Student: One residue stands out on this target, a methionine in a loop beside the strands, with greasy side chains gathered on it. The target is a haemin-degrading HemS/ChuX domain-containing protein from Paracoccaceae.
Target sequence: MNENIEPLRVRLLITPTEILKLLPGMGKVMVIGQQGGVTHERIGPVGTVGQSGRDMHLGGACHDAVIAVDAVAEVILDTSSVMRDKVYPRLEFRLADGETGFAIVGMDGLEPFAAPLVDLDRETLPPREKPEVGERTELDPADPLHPPLQQAVDRQDMVRIRFDNGVLRQDWTGRIEALKPAMGYLNVMTADFHLHLQGGAFSGWDARAGHQAALDADGAATTLTLETMVTA
Starting design, a 78-residue minibinder: DEEKDELARELLDELEENADYYAQNGDELQKAVDKIADALGDDFDFYLFFEDFDFDYDDALLFIINVVHYFRKVLDDR

Predicted complex (target, then binder):
């Protein structure tokens, strides 16, 4: 049975803070930060939602995020994504300039994700515009991001990989089992964490106190950092 | 079933070798995923990200990466 729900795209008329507080009851979710060739995704049920001053905190076994909710101008619910009769509902946390700050996707179908939202006031939006056709990126076998990540794999270091675009700061801490180059990206994929790094978007790493920052193609620091934790 | 596993491998090879085509042809991508899932069984969980099937090209590539990784792991574990 198709779970096609109309309207497919709505603006939720409630604060981002109140929406985030509903997450623990919304099943398995993916929290997605995406900027500048970095895609950083934490996956699993949200265990806790806290507030500290102007920040909201997502916690539990599968999530470690800090969200600057004052940066979020609106929240859009989009239910148009369907694969094999399963709806993947998405909350888009949009900034004042119209850019998406981060997104949260329901991974257990429509019902667990949408049920807490059913009675919220909403405004119907037009469907998303079809995006322009992209160009394939190429992943150089000697891509500058590869050596420090491969070293972490070879040593089985405990690392912290952080995305921080000023709205979402999201961490994963663990050991990288393998780096997988595929389709123009360098990828790390585990049960609770996906990292996708676009080939050609980066020029290397710059050492900081206690961590490394990935540099974009022009040599400027990006949102991506790698911290190697000492294990011995 | 060896025949179904072999079919799934062939479809995954096709999907991976022609990822650019599938990233731009969402209907064909969905059909390919359906065939692979049917060959391996309907009970598999996917780590599906992403955008709706209006497909941003980069989002479609990330989806294909995740799907290929998932199904190859299913095959390796058999």
């Amino acid at each position: 049975m198709n779970e096609n729900i109309e309207p497919l795209r709505v603006r939720l008329l409630i604060t981002p803070t109140e929406i985030l507080k509903l997450l623990p009851g919304m099943g398995k979710v993916m929290v997605i930060g995406q900027q500048g060739g970095v895609t950083h995704e934490r996956i699993g049920p949200v265990g806790t939602v806290g507030q500290s001053g102007r920040d909201m905190h997502l916690g539990g076994a599968c999530h470690d995020a800090v969200i600057a909710v004052d940066a979020v101008a609106e929240v859009i619910l989009d239910t148009s994504s369907v694969m094999r009769d399963k709806v993947y509902p998405r909350l888009e946390f949009r900034l004042a300039d119209g850019e998406t700050g981060f997104a949260i996707v329901g991974m257990d179908g429509l019902e667990p994700f949408a049920a807490p939202l059913v009675d919220l006031d909403r405004e119907t939006l037009p469907p998303r515009e079809k995006p322009e056709v992209g160009e394939r990126t190429e992943l150089d076998p000697a891509d500058p991001l590869h050596p420090p990540l491969q070293q972490a794999v070879d040593r089985q270091d405990m690392v912290r990989i952080r995305f921080d675009n000023g709205v979402l700061r999201q961490d994963w801490t663990g050991r990288i089992e393998a780096l997988k180059p595929a389709m123009g990206y360098l990828n790390v994929m585990t049960a609770d964490f996906h990292l996708h790094l676009q080939g050609g978007a980066f020029s290397g790493w710059d050492a900081r106190a206690g961590h490394q920052a990935a540099l974009d193609a022009d040599g400027a620091a990006t949102t991506l950092t790698l911290e190697t934790m000492v294990t011995a | 079933d060896e025949e179904k596993d072999e079919l799934a491998r062939e479809l995954l090879d096709e999907l991976e070798e022609n990822a650019d085509y599938y990233a731009q042809n969402g209907d064909e991508l969905q059909k390919a995923v359906d065939k692979i899932a049917d060959a391996l069984g309907d009970d598999f969980d996917f780590y599906l990200f992403f955008e709706d099937f209006d497909f941003d090209y980069d989002d479609a590539l990330l989806f294909i990466i995740n799907v290929v990784h998932y199904f190859r792991k299913v095959l390796d574990d058999r």
Which methionine is it, and how does the binder meet it?

Tutor: It is the target's Met183. The binder's Ala19 on helix 1 packs on it, as do Ile64, Ile65 and Val68 on helix 3. Elsewhere, binder Asp34, Asp38 and Asp42 form salt bridges with target Arg84. Everything here, structures and rankings alike, comes from computation and not from the bench, so real binding is unknown.

Student: The first design combines L48F, E51M and Y57L. In the loop before helix 3, Leu48 sits lightly near target Met30 and Met107, and Glu51 near target Ser81. Tyr57, opening helix 3, packs on target Gly134, Glu135 and Arg136. How does it fare?

Tutor: Predicted affinity is much lower, so the starting design remains the working design. The model settles on no reliable placement, leaving no new contacts to read. Losing the aromatic ring at 57 may hurt, but three mutations share the blame.

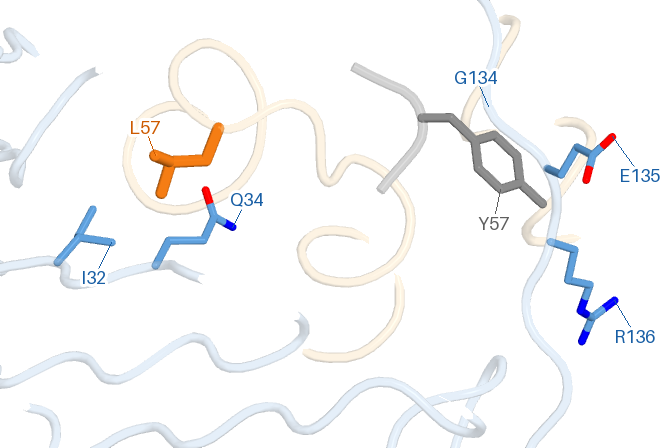
Y57L, with the old side chain in gray, the new one in orange and target residues including Gly134, Glu135 and Arg136 in blue. Dashes in these pictures mark polar contacts in a single prediction; some don't hold up in repeat predictions, and the text doesn't count them.

Student: Next come A19L and D54M. Ala19 packs on target Met183 from helix 1; Asp54, in the loop, lies near target Arg128 and Pro131.

Tutor: This design is far less likely to bind, by the model, and is dropped. Its placement is again uncertain. Methionine removes a negative charge near Arg128, a plausible cost, though A19L could matter as much.

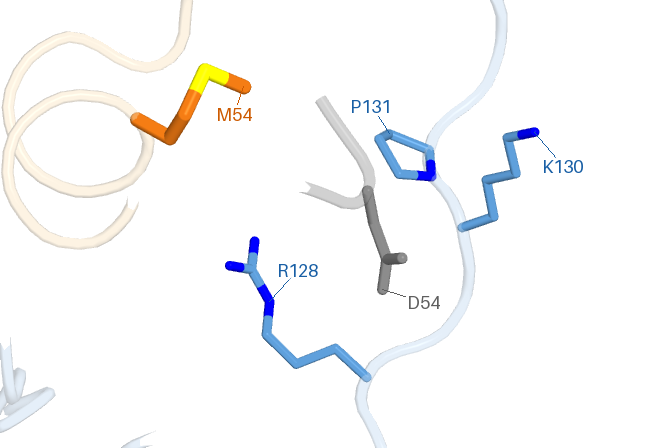
D54M beside target Arg128, Lys130 and Pro131.

Student: What about A37R with D52L? Ala37, on helix 2, packs on target Arg84, and Asp52, in the loop, on target Ser81.

Tutor: It comes out behind in the prediction, and the working design stands. No dependable contacts emerge for either new residue. A37R probably sets one positive charge against another at Arg84, but the pair was not separated.

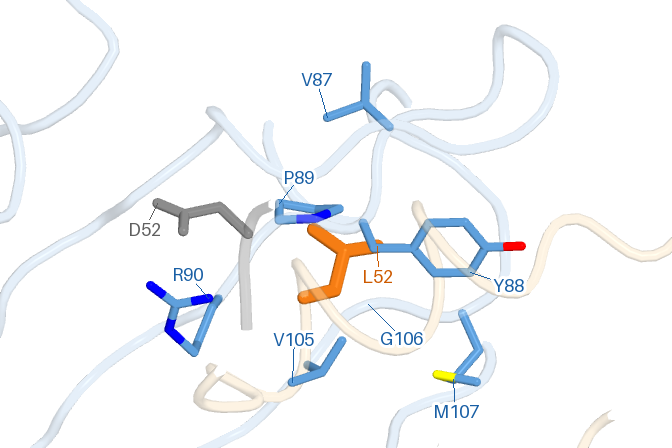
D52L near target Val87, Tyr88, Arg90 and Met107.

Student: Then D34E, N66V and H69R. Helix 2's Asp34 holds target Arg84 through a salt bridge and a backbone hydrogen bond. On helix 3, Asn66 sits near target Met189, His194 and His196, while His69 packs on Met189.

Tutor: It ranks much lower and isn't kept. The model can't place this variant confidently either. D34E even preserves the negative charge, so lost charge at 34 can't be the explanation; the contacts leave the cause open.

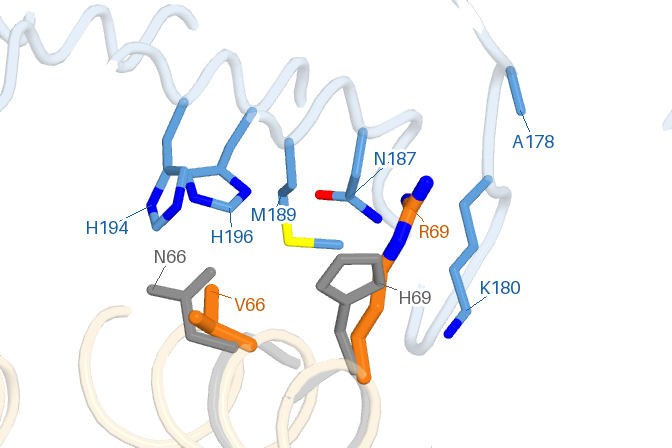
N66V and H69R around target Lys180, Met189, His194 and His196.

Student: The next set is Q24I, F46V and Y57D. Gln24, on helix 1, packs on target Val133. Loop residue Phe46 lies near target Arg84, Tyr88 and Met107, and Tyr57 still covers target Gly134, Glu135 and Arg136.

Tutor: Inferior by the score, and by a wide margin, so nothing changes. There is no trustworthy pose to inspect. Y57D likely places a negative charge uncomfortably near Glu135, but the other two mutations came with it.

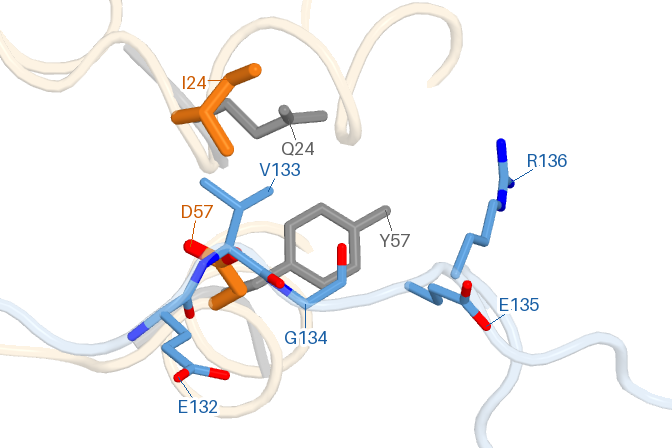
Y57D and Q24I near target Val133, Gly134, Glu135 and Arg136.

Student: Now F46I, F50V and N66K together. Phe46 and Asn66 are as described; Phe50, also in the loop, lies loosely near target Glu41, Ser81 and Arg90.

Tutor: Predicted affinity is much higher, and all three mutations enter the working design. Lys66 forms a salt bridge with target Glu41, hydrogen-bonds to His194 and His196, and packs on both. Binder His69 also gains a hydrogen bond to target Lys180. Ile46 and Val50 show no steady target contact. Opposite charges at 66 and Glu41 probably help, although the trio was judged as one.

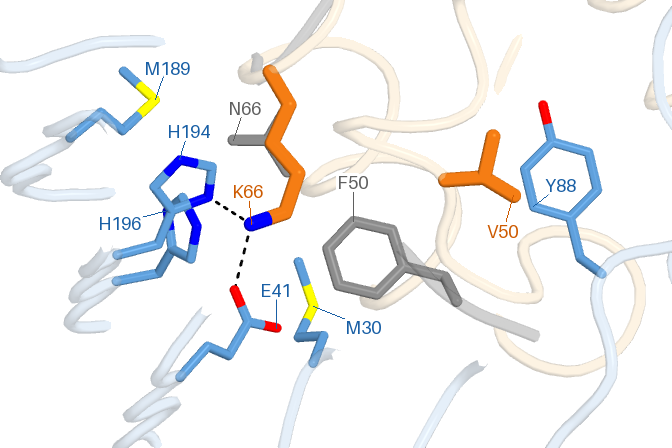
N66K and F50V, with target Glu41, Met189, His194 and His196.

Student: On that design, Y47Q, F55W and I65F follow. Loop residue Tyr47 packs on target Tyr88, and Phe55 sits near Pro131. Ile65, on helix 3, packs on target Ala182, Met183, Tyr185, Asn187 and Met189.

Tutor: It is far less likely to bind, by the model, and is set aside. Phe65 reaches target His196 but loses Met183 and Tyr185. Gln47 moves to target Lys28, Ile43 and Met107, and Trp55 finds nothing steady. Phenylalanine's different bulk may fit the Met183 patch poorly, with the usual doubt about a triple change.

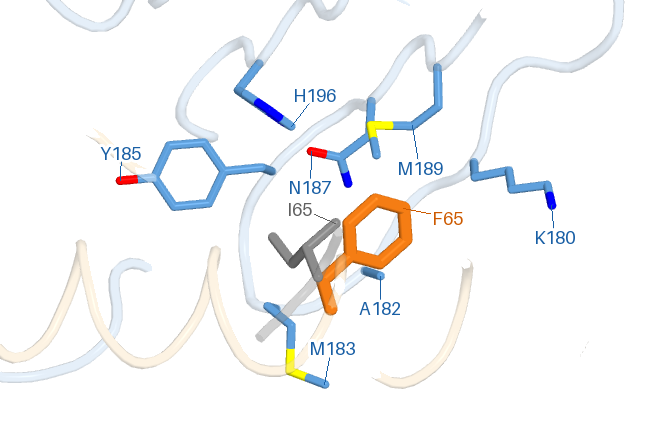
I65F against target Ala182, Met183, Tyr185, Asn187 and Met189.

Student: What do D20G, Y47W and D59A do? Asp20, on helix 1, forms a salt bridge with target Arg136; Tyr47 packs on target Tyr88; Asp59, on helix 3, hydrogen-bonds to target Gln34.

Tutor: The prediction is essentially level, so the working design is unchanged. Gly20 and Ala59 lose their target contacts, while Trp47 packs on target Lys28, Ile43, Met107 and His194. Perhaps the large aromatic surface offsets the lost polar contacts.

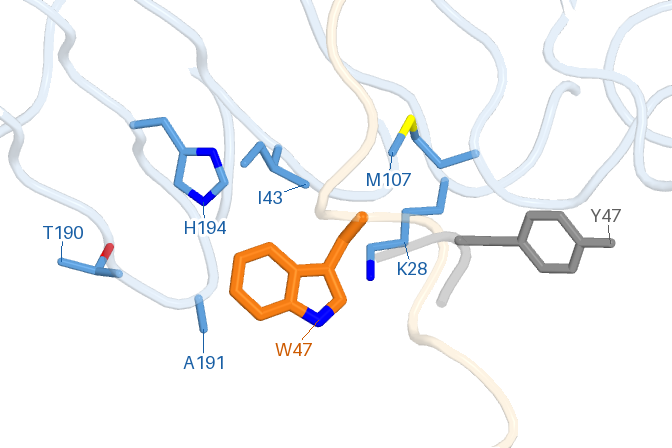
Y47W near target Lys28, Ile43, Met107 and His194.

Student: Three helix 3 mutations come next: Y57N, L61F and I65Q. Tyr57 packs on target Gly134, Glu135 and Arg136, now with a hydrogen bond to Arg136's backbone. Leu61 packs on Arg136, and Ile65 covers the Met183 patch.

Tutor: This one ranks much lower and goes no further. The binder takes a different pose: Asn57 is merely close to target Lys180, and Phe61 and Gln65 have no steady partner. Polar glutamine probably suits the greasy patch badly, but the trio hides each share.

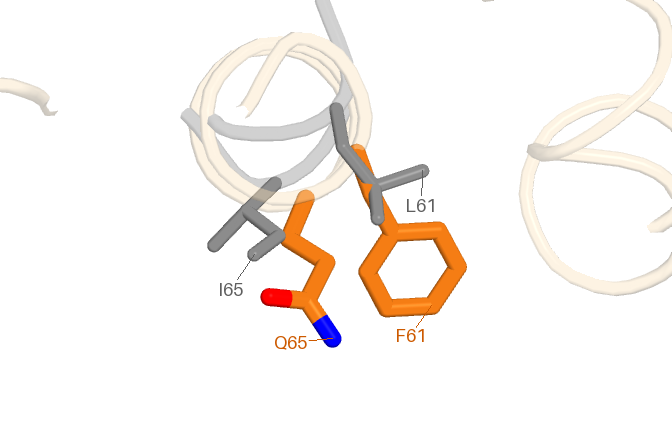
I65Q and L61F, with no target residue close enough to be drawn.

Student: And Y47F with K66S? Tyr47 packs on target Tyr88; Lys66 pairs with target Glu41 and contacts His194 and His196.

Tutor: The design falls behind in the prediction, so Tyr47 and Lys66 stay. Ser66 has only loose contact with target Met189, His194 and His196, and Phe47 only brushes Tyr88 and Met107. Uncharged serine can't replace the salt bridge to Glu41, a likely part of the loss.

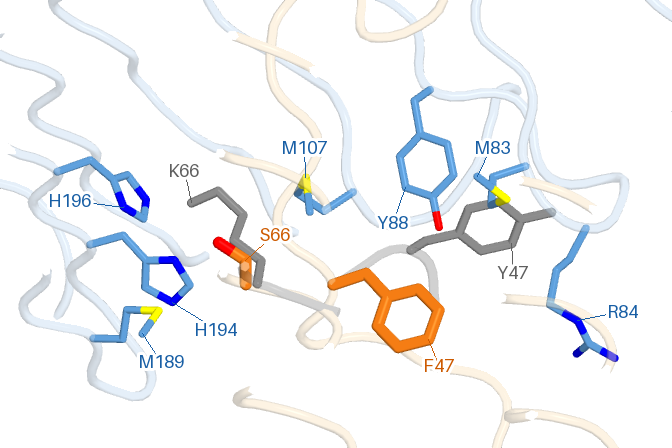
K66S and Y47F, with target Tyr88, Met107, His194 and His196.

Student: D38I and L62I are next. Helix 2's Asp38 forms a salt bridge with target Arg84; helix 3's Leu62 packs on target Thr39, Tyr185 and His196.

Tutor: It is superior by the score, by a large margin, and both mutations join the working design. Ile62 keeps all three of Leu62's contacts, while Ile38 is only near Arg84. In the loop, Ile46 now packs on target Lys86, Tyr47 on Met107 and Val50 on Val105. Two hydrogen bonds vanish, from Asp34 to Arg84 and from Lys66 to His196. The contacts don't show which mutation drives the gain.

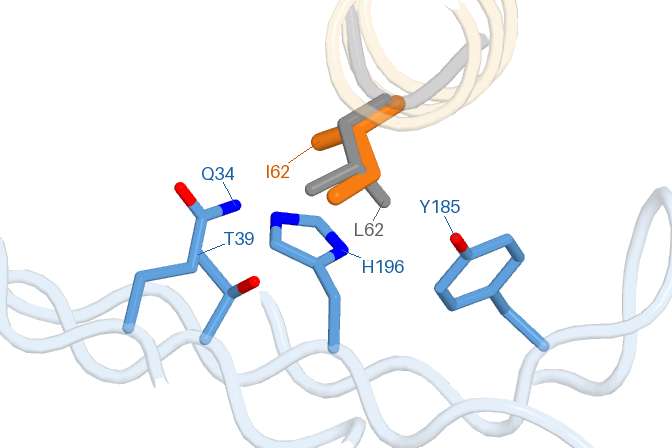
L62I among target Gln34, Thr39, Tyr185 and His196.

Student: How about D56S, Y57P and L61Y? Asp56, in the loop, lies near target Pro131. Tyr57 packs on Gly134, Glu135 and Arg136 and bonds to Arg136's backbone, and Leu61 packs on Arg136 and Tyr185.

Tutor: Predicted affinity is lower, and the working design holds. The pose shifts, costing Gln24 its packing on target Val133 and Ile46 its packing on Lys86. Ser56 hydrogen-bonds to Gln34, Pro57 makes a backbone-to-backbone hydrogen bond with Gly134, and Tyr61 keeps Leu61's partners. Proline lacks tyrosine's aromatic ring, a possible but unproven reason.

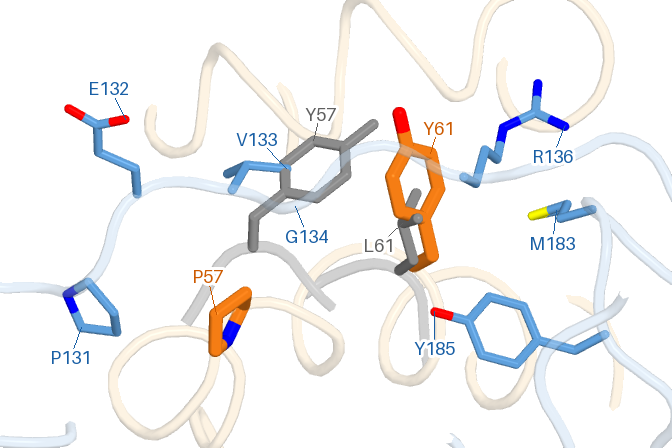
Y57P and L61Y near target Val133, Gly134, Arg136 and Tyr185.

Student: Next, D34S and F55Y. Asp34 forms a salt bridge with target Arg84, and Phe55 packs on target Ser80 and Arg128.

Tutor: It is less likely to bind, by the model, and is discarded. Ser34 is only near Arg84, and Tyr55 packs on target Arg128 and Lys130. Binder Asp54 also loses its salt bridge with Lys130. Serine's missing charge probably matters, though F55Y isn't cleared.

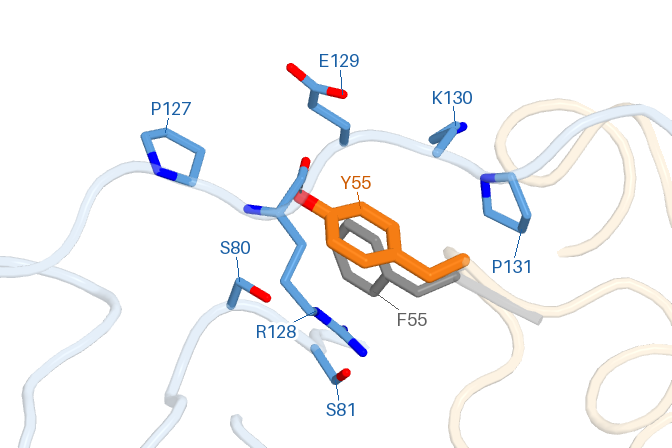
F55Y beside target Ser80, Arg128 and Lys130.

Student: Then I46V and F63I. Ile46 packs on target Met83, Lys86 and Tyr88, with a backbone hydrogen bond to Tyr88; Phe63, on helix 3, packs on Met83.

Tutor: It drops well down the ranking and is not adopted. Val46 keeps the backbone hydrogen bond but not the packing, and Ile63 has no steady contact. Nearby, Val50 loses target Val105 and Met107. Both replacements are smaller, which may leave Met83 poorly covered.

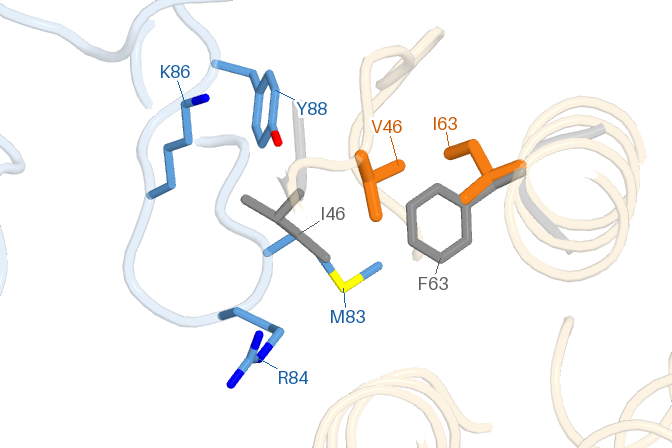
I46V and F63I around target Met83, Lys86 and Tyr88.

Student: D56S and L61Y return, this time without Y57P. The old contacts are the same: Asp56 near target Pro131, Leu61 on Arg136 and Tyr185.

Tutor: It comes out far behind, so both original residues remain. The pose shifts again. Ser56 packs on target Pro131, but Tyr61 keeps only Arg136, and Gln24 loses Val133. So a loss is predicted even with Tyr57 intact, and Y57P can't be named the culprit in the earlier trio. Tyrosine's extra bulk at 61 may be awkward.

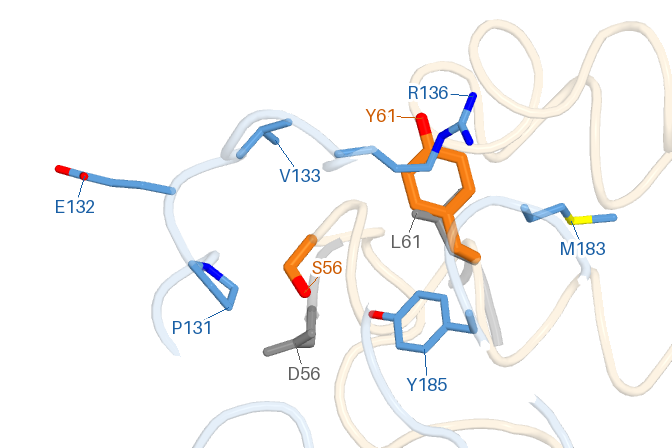
L61Y and D56S near target Pro131, Arg136 and Tyr185.

Student: Last, F55R with I64L. Phe55 packs on target Ser80 and Arg128, and Ile64 on Met183.

Tutor: It ranks lower, and the working design stays put. Arg55 hydrogen-bonds to target Gln34 but packs on Arg90, a like charge that probably costs something. Leu64 still packs on Met183. Binder Asp54 trades target Lys130 for Arg128.

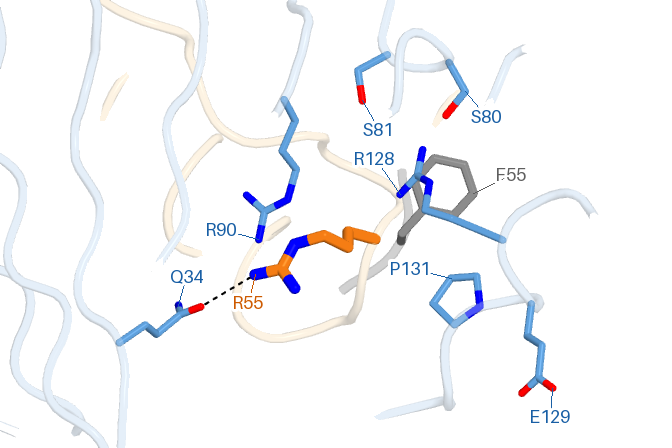
F55R near target Gln34, Ser80, Arg90 and Arg128.

Student: So which design finishes on top?

Tutor: The one carrying F46I, F50V, N66K, D38I and L62I, predicted to be far better than the start.
Best design: DEEKDELARELLDELEENADYYAQNGDELQKAVDKIAIALGDDFDIYLFVEDFDFDYDDALIFIIKVVHYFRKVLDDR

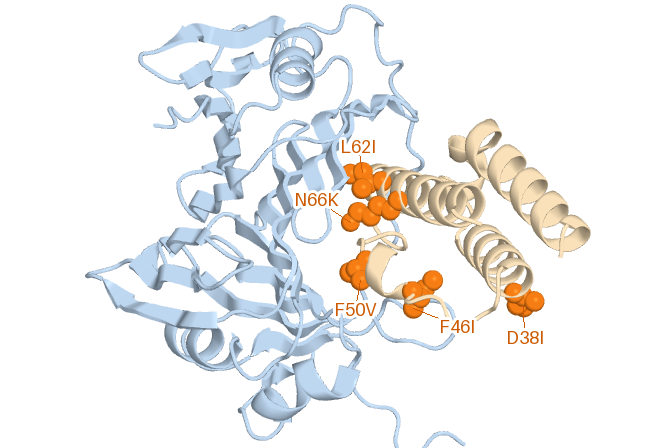
The whole complex, with the target in pale blue, the binder in pale orange and the side chains that differ from the start as orange spheres.

Student: What does this target want from a binder?

Tutor: The predictions favor a greasy helix 3 face, with Ile62, Ile64, Ile65 and Val68 around target Met183 and Tyr185. Both I65F and I65Q appear only in losing sets. At 66 they favor lysine, facing target Glu41 and the histidines; valine and serine there both sat in losing designs.

Near target Arg84, keep acids at 34 and 42. Glutamate and serine at 34 each came with a loss, yet D38I belongs to a winning pair, so not every acid is needed. Avoid adding positive charge there or near Arg90.

Tyr57, Leu61 and Phe55 look worth keeping, since every set replacing them ranks lower, though none was changed alone. In the loop, Ile46 and Phe63 cover target Met83, and an aromatic residue seems to suit 47, where tryptophan was tolerated within a level trio. These are leanings from grouped mutations, not proofs.